Shaping an antibody against a cysteine-rich CPCC domain protein

Target, the CPCC domain-containing protein of Oerskovia douganii: MTVGSARPENFPCPCCGYLVFESRPGSQSICPVCFWEDDEMQLRWPLLAGCSNKVSLVEAQANYQLLGASEERFLTKVRIAEKCESRSPGWRVIDLSRDIFEATLESWRPWPKDRVVLYWWTPQFWNLHPRLD

Starting antibody Fv: VH: QVQLQQSGPELVRPGVSVKISCKGSGHIFSRHPSHWVRQSHVKSLEWIGVIRADDEEANYNQRFKGKATMTVDKSSSTAYLELARLTSEDSAIYYCSRYGTEDGKLVRYWGQGTTLTVSS VL: DIMLTQSPLSLPVSLGDQASISCRSSQGPLHSNLETFFEWYLQKPGQSPKLLIYKISKRSSGVPDRFSGSGSGTDFILKISRVEAEDLGVYYCFQAYGNRITFGGGTKLEIK

A model of the two together, with the target as the first chain:
């Protein structure tokens, strides 16, 4: 018999919230639920389009909520999340009236050492603190 | 062929509740969000809300919060709209709809509509 | 709530005419480079609505190229280059900003 698991360590797709990625942001894996590709540039700059995904993260989230996939062309490829695939606690779509993001590609700020702080819905979100530090 | 089949017309008295069904056929409609829209001669088309099947998370038009409740039965590919405390202002045709793609282009599939009449 | 104001409310035409239908949104995008989820629908008598245009300017499947959509910000236009009898009915615009979704009041395209 085996005792314990180290961590339940899938990471969330930022487009649909499901814990489908095996590594921290930037894996380039494709989410099987919504077909978003894990591109850390588009997570850090959610209005950036034309990277690994043709649409921005904000647009992909709207597409998923209304259509069921990150882009309409993927509607025949996606699947419903499986029972073992939970959603990240507290995950929600971006609210541009409340969530603060850097202007696209503008940054004097280095990349964070742990990219999970790019998850806007978490208490550890790095833009909850002013840039003065 | 993709089809959305809705339950039949309803004639009810004020104050009761009604539950409308929308069953998808052809292929995979449990994968895509179900939208509900109503149409009356007074207000024309009004979006009620959308529900995703995988988490049953629903987003409602604020004007229908407390009036409408959407649910999904994944095993039967059926979406439901329940309307509470009905008044004559709720008399309308109620549509379900889901997005899809044909020839690489976005399309929207609609049910045939369910006529609800709330009469004194 | 977003309001979509369509004009005109009724548009009488002769077959072969060009027709233009306007839709104005009460809400601009929250950021200047965010495109809205904007659509046009046609509803013929006794039928469910049919998607014509999505993402402002893309035609749905089976929609003839005489239909075109354009616009940005708060102002959107549907054009029909040569109206045919099958184009008669009521046209609706549709806009989504997240979970704030609305339809326009409709524009009836009818023969003079």
């Amino acid at each position: 018999m085996t005792v314990g698991s180290a961590r339940p360590e899938n990471f969330p797709c930022p487009c649909c919230g499901y814990l489908v990625f095996e590594s921290r942001p930037g894996s380039q894996s494709i989410c099987p639920v919504c077909f978003w590709e894990d591109d850390e540039m588009q997570l850090r700059w959610p209005l950036l389009a034309g990277c690994s995904n043709k649409v921005s993260l904000v647009e992909a989230q709207a597409n998923y909520q209304l259509l069921g996939a990150s882009e309409e062309r993927f509607l025949t490829k996606v699947r419903i999340a499986e029972k073992c695939e939970s959603r990240s606690p507290g995950w929600r779509v971006i609210d541009l009236s409340r969530d603060i993001f850097e202007a696209t590609l503008e940054s004097w700020r280095p990349w964070p050492k742990d990219r999970v702080v790019l998850y806007w819905w978490t208490p550890q979100f790095w833009n909850l603190h002013p840039r003065l530090d | 062929q993709v089809q959305l089949q809705q339950s039949g017309p309803e004639l009810v008295r004020p104050g009761v509740s009604v539950k409308i069904s929308c069953k998808g056929s052809g292929h995979i409609f449990s994968r895509h969000p179900s939208h509900w829209v109503r149409q009356s001669h007074v207000k024309s088309l009004e979006w009620i809300g959308v529900i995703r099947a995988d988490d049953e998370e629903a987003n409602y038009n604020q004007r229908f919060k407390g009036k409408a409740t959407m649910t999904v039965d994944k095993s039967s590919s059926t979406a439901y709209l329940e309307l509470a405390r009905l008044t004559s202002e709720d008399s309308a045709i109620y549509y379900c709809s889901r997005y899809g793609t044909e020839d690489g282009k976005l399309v929207r599939y609609w049910g045939q509509g369910t006529t609800l009449t709330v009469s004194s | 709530d977003i309001m979509l104001t369509q004009s005109p409310l009724s548009l009488p035409v002769s077959l072969g005419d060009q027709a233009s239908i306007s839709c104005r949104s009460s809400q601009g995008p929250l950021h200047s480079n965010l495109e809205t989820f904007f659509e046009w629908y046609l509803q013929k008598p006794g039928q469910s609505p049919k998607l014509l245009i999505y993402k402002i300017s893309k035609r749905s499947s089976g929609v003839p190229d005489r239909f075109s959509g354009s616009g940005s910000g708060t102002d959107f236009i549907l054009k029909i280059s040569r109206v045919e009898a099958e184009d008669l009915g009521v046209y609706y615009c549709f806009q989504a900003y997240g979970n704030r979704i609305t339809f326009g009041g409709g524009t009836k395209l009818e023969i003079k």

Numbering runs sequentially along each chain. The site centres on the target's helical Y64, Q65, L66 and L67, flanked by nonpolar L47, L75 and I80, acidic E59 and E72, and basic R87. All structures and outcomes here are computed predictions, assessed at the interface, rather than measurements.

The first mutant, heavy R52H/D54S, is predicted to improve binding. Heavy R52 sits near the target's R87, so histidine plausibly relieves repulsion while packing against target Y64 and Q65. Serine gives up the aspartate's hydrogen bonds to target Y18 and Y64 but bonds to the backbone of A81. This becomes the incumbent, the best design so far.

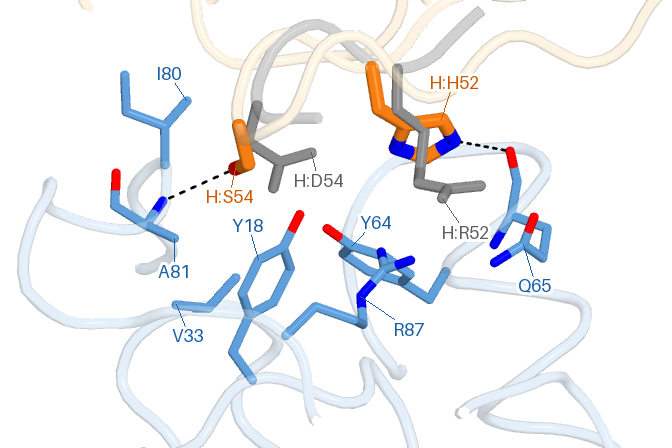
Heavy D54S and R52H near target Y18, Y64, Q65, A81 and R87, with old side chains gray, new ones orange and target residues blue. These views use one predicted model apiece and draw its polar contacts as dashes; the text goes by what most predictions agree on, which may be fewer bonds.

Heavy S30N/H32Q/H52F is predicted to impair binding. Asparagine reaches target I80, and glutamine preserves the contacts with target L75. Phenylalanine still packs on target Y64 and Q65 but cannot hydrogen-bond to the Q65 backbone, and heavy S54 loses its bond to target A81. Those losses may outweigh the new packing.

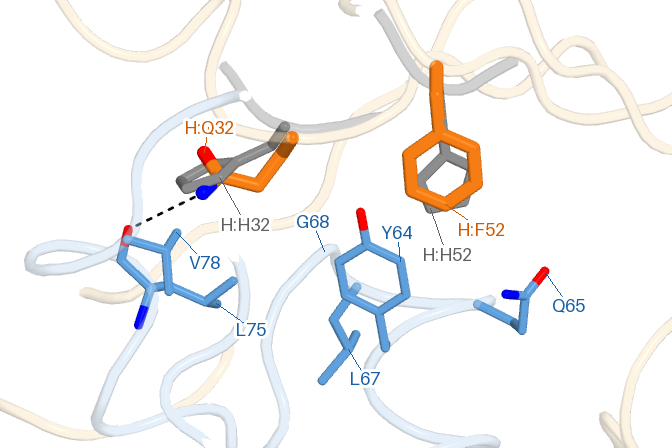
Heavy H52F and H32Q with target Y64, Q65 and L75.

Combining heavy H32Q/H52F with light I101P is predicted to improve binding. The heavy substitutions make the same contacts as in the previous mutant, but the bond to target A81 survives. Proline drops a marginal contact with target L66, while light N33 gains a hydrogen bond to target S56. The contrast points to adding proline or omitting heavy S30N, without separating the two. All three changes carry forward.

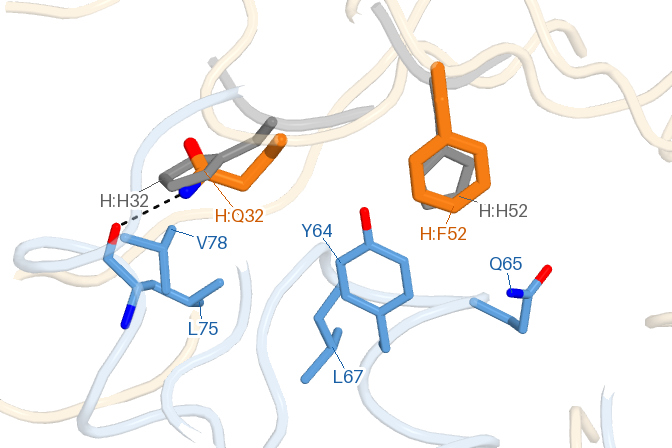
Heavy H32Q and H52F beside target Y64, Q65, L67 and L75.

Heavy R31F/G100T with light N33S leaves predicted binding about the same. Phenylalanine trades the arginine's backbone bonds to target T76 and V78 for packing on I80, and threonine only grazes target L75 and T76. Serine keeps the bond to target S56 but stops packing on L47. The incumbent stays.

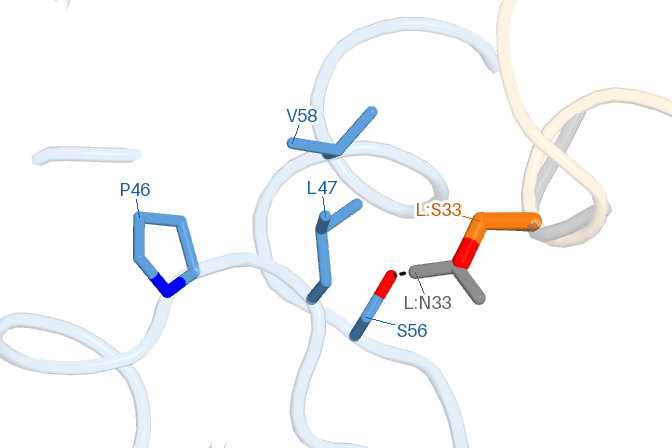
Light N33S among target P46, L47, S56 and V58.

Heavy N59E/Y99V is predicted to impair binding severely. Glutamate loses the asparagine's hydrogen bond to target Q65. Where tyrosine covers target L66 and L67, the smaller valine meets L67 and L75, leaving L66. Either loss at the centre of the site could be costly.

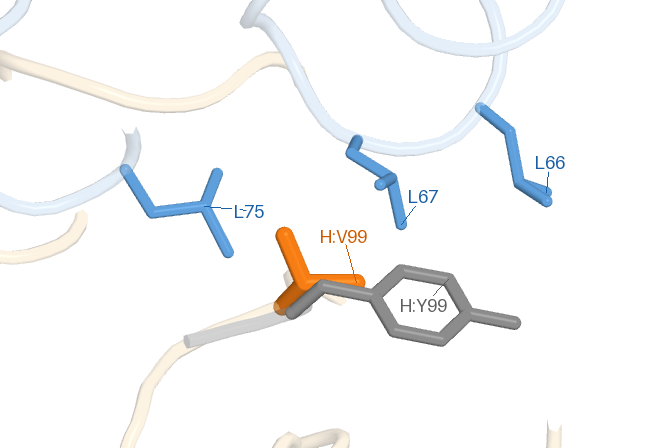
Heavy Y99V with target L66, L67 and L75.

Predicted binding is also impaired by heavy Y99W with light K55H. Tryptophan still covers both target leucines, but histidine, mostly uncharged, gives up the lysine's salt bridge to target E72. That is a likely cost, although heavy S54 also loses its bond to target A81.

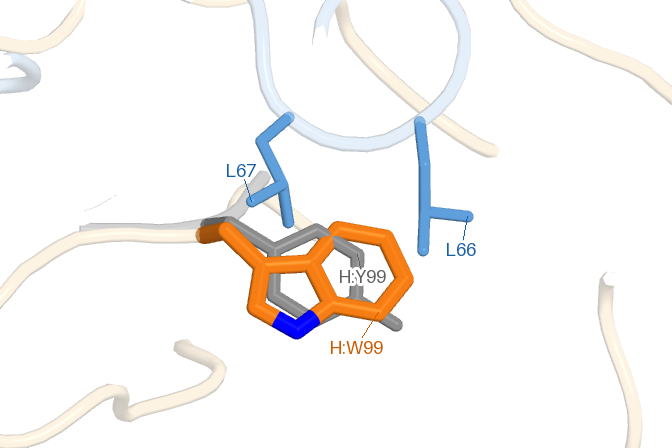
Heavy Y99W against target L66 and L67.

Heavy R31F/P33V with light N33S is predicted to improve binding. Phenylalanine again moves onto target I80, a natural partner for a nonpolar ring, while serine only brushes the target around S56. Valine packs on target L67 and G68 as proline does, and heavy Q32 shifts from target L75 to G68. Since the other two changes are neutral alongside heavy G100T, valine may be the useful difference, though it is never tested alone. This is the new incumbent.

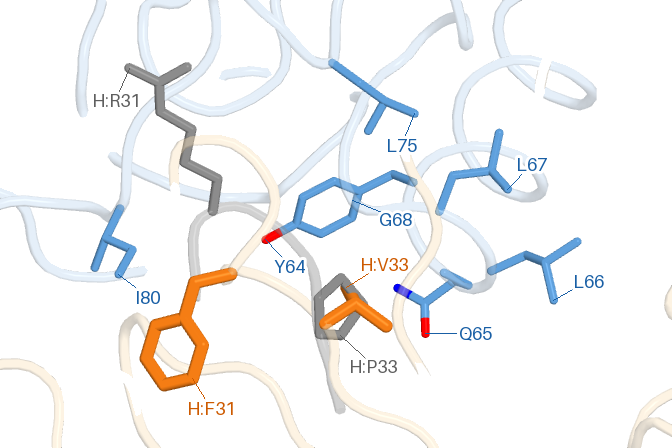
Heavy P33V and R31F with target L67, G68, L75 and I80.

With heavy H35F/A53W, the prediction is impaired binding. Histidine both packs on target L66 and hydrogen-bonds to its backbone; phenylalanine can only pack, perhaps leaving a polar backbone group unsatisfied. Tryptophan, despite its size, makes less contact with target I80 than alanine does.

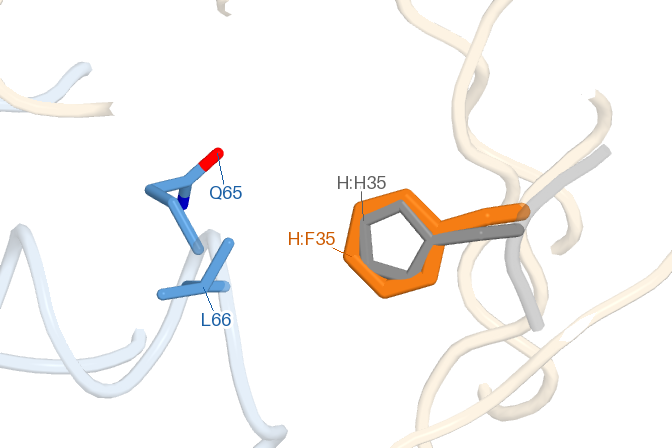
Heavy H35F beside target Q65 and L66.

Heavy F52Y/Y99P is predicted to impair binding. The new tyrosine adds a hydrogen bond to the target's Q65 backbone, but heavy N59 loses its bond to that residue. Proline retains only target L67, and light F94 also comes off target L66. Uncovering this leucine may cost more than the new polar contacts return.

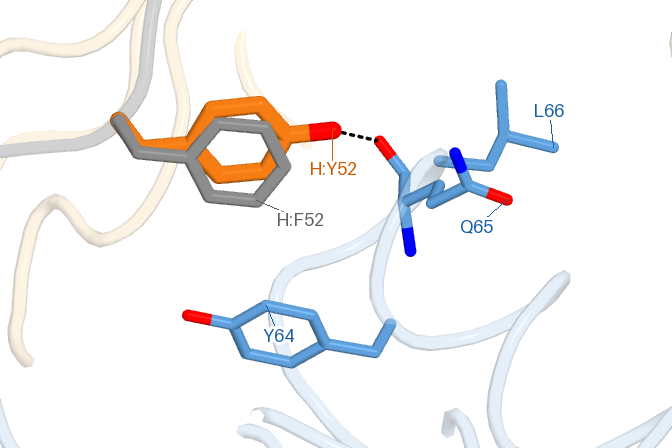
Heavy F52Y with target Y64, Q65 and L66.

Heavy G104D with light S32E/R100P makes little difference to predicted binding. None of these positions holds a lasting contact with the target, before or after, which may explain why such different chemistry is tolerated. The incumbent is retained.

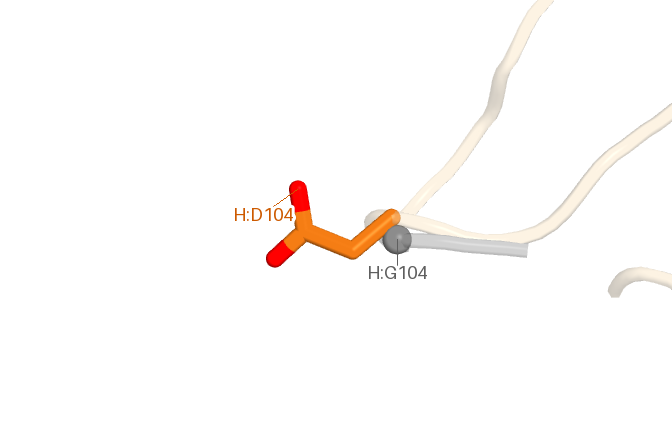
Heavy G104D, with no target residue near enough to draw.

A large impairment of binding is predicted for heavy V33T/F52W. Threonine resembles valine in shape, but swaps a methyl for a hydroxyl and only skims target L67 and G68. Tryptophan still packs on target Y64 and Q65, yet heavy E57 loses its salt bridge to target R87, possibly because the larger ring disturbs the loop.

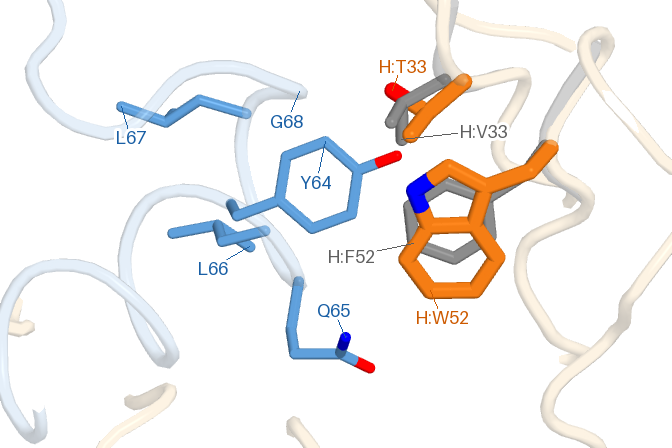
Heavy V33T and F52W along target Y64 to G68.

Heavy F29S with light S33N leaves predicted binding essentially unchanged. Heavy 29 loses only glancing contacts with target L75 and T76. Asparagine restores packing on target L47 and the bond to S56 without evident benefit, suggesting that this edge matters little. Neither change is kept.

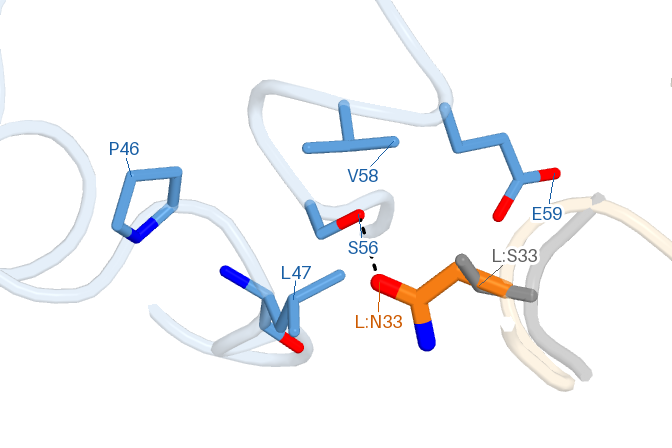
Light S33N near target L47, S56, V58 and E59.

Light S33G/Y54D/K55E is predicted to impair binding sharply. Glycine, like serine, hardly meets the target. The aspartate and glutamate both land near target E72, replacing a faint tyrosine contact and the lysine's salt bridge with like charges. Repulsion is the probable explanation.

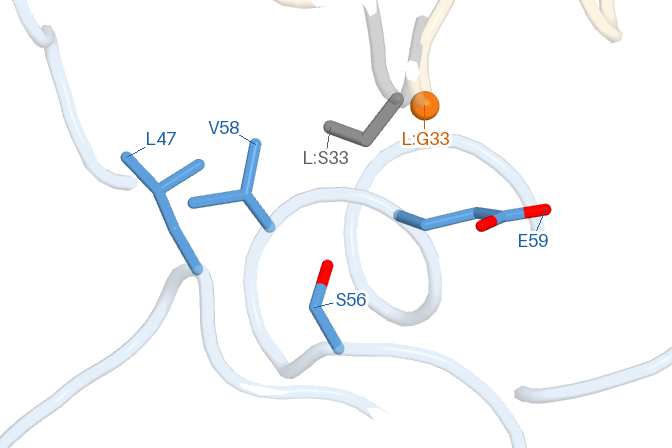
Light S33G with target L47, S56, V58 and E59.

Heavy V33F with light F94G brings a large predicted impairment of binding. The new phenylalanine keeps valine's contacts and reaches target Y64, but heavy F52 loses its own packing there, which suggests crowding. Glycine meanwhile removes the light-chain ring that rests on target L66.

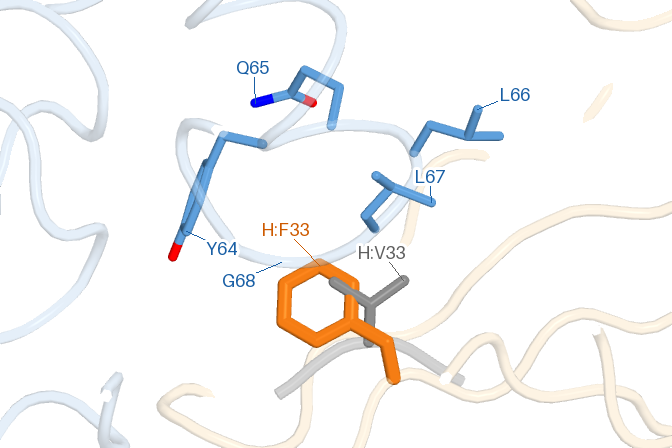
Heavy V33F against target Y64, L67 and G68.

For heavy F52V/L106V with light L34K, binding is predicted to be heavily impaired. Valine at heavy 52 seems too short to replace the ring on target Y64 and Q65. Heavy 106 leaves target L67 for E72, and lysine puts a charge beside nonpolar target V58, where leucine packed. Each could contribute.

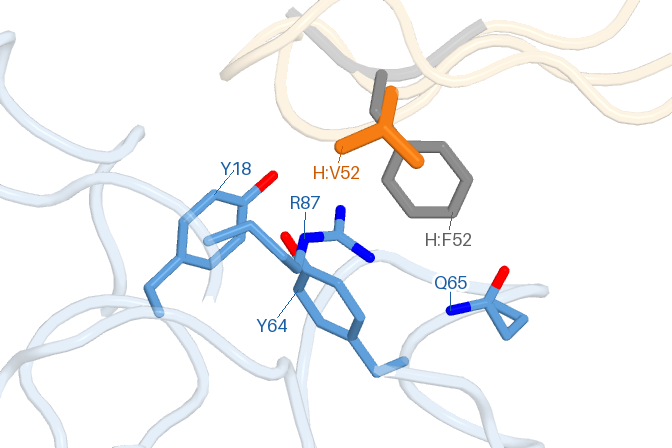
Heavy F52V near target Y18, Y64, Q65 and R87.

The best design therefore carries heavy R31F/H32Q/P33V/R52F/D54S and light N33S/I101P. It is predicted to bind far better than the start, with a confidently modelled interface.

Final antibody: VH: QVQLQQSGPELVRPGVSVKISCKGSGHIFSFQVSHWVRQSHVKSLEWIGVIFASDEEANYNQRFKGKATMTVDKSSSTAYLELARLTSEDSAIYYCSRYGTEDGKLVRYWGQGTTLTVSS VL: DIMLTQSPLSLPVSLGDQASISCRSSQGPLHSSLETFFEWYLQKPGQSPKLLIYKISKRSSGVPDRFSGSGSGTDFILKISRVEAEDLGVYYCFQAYGNRPTFGGGTKLEIK

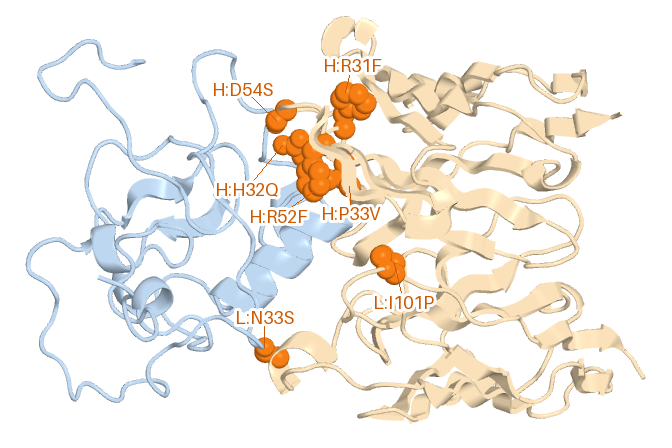
The final complex, target pale blue and antibody pale orange, with side chains that differ from the start as orange spheres.

Because every mutant combines changes, the preferences at single positions remain inferences. The predictions favor keeping target L66 and L67 covered, with aromatics at heavy 99 and light 94, leucine at heavy 106, and a compact nonpolar valine at heavy 33. Target Y64 and Q65 suit a medium-sized ring at heavy 52, preferably phenylalanine, and target I80 accepts phenylalanine at heavy 31.

Around this packing, the predictions favor hydrogen bonds from heavy H35 to the target's L66 backbone, heavy N59 to target Q65, and heavy S54 to the target's A81 backbone. Charges should be complementary, with heavy D55 and E57 facing target R87 and light K55 facing target E72. They argue against acids near target E72, a positive charge at heavy 52, polar or bulky residues at heavy 33, and shrinking the side chains over the target's central leucines.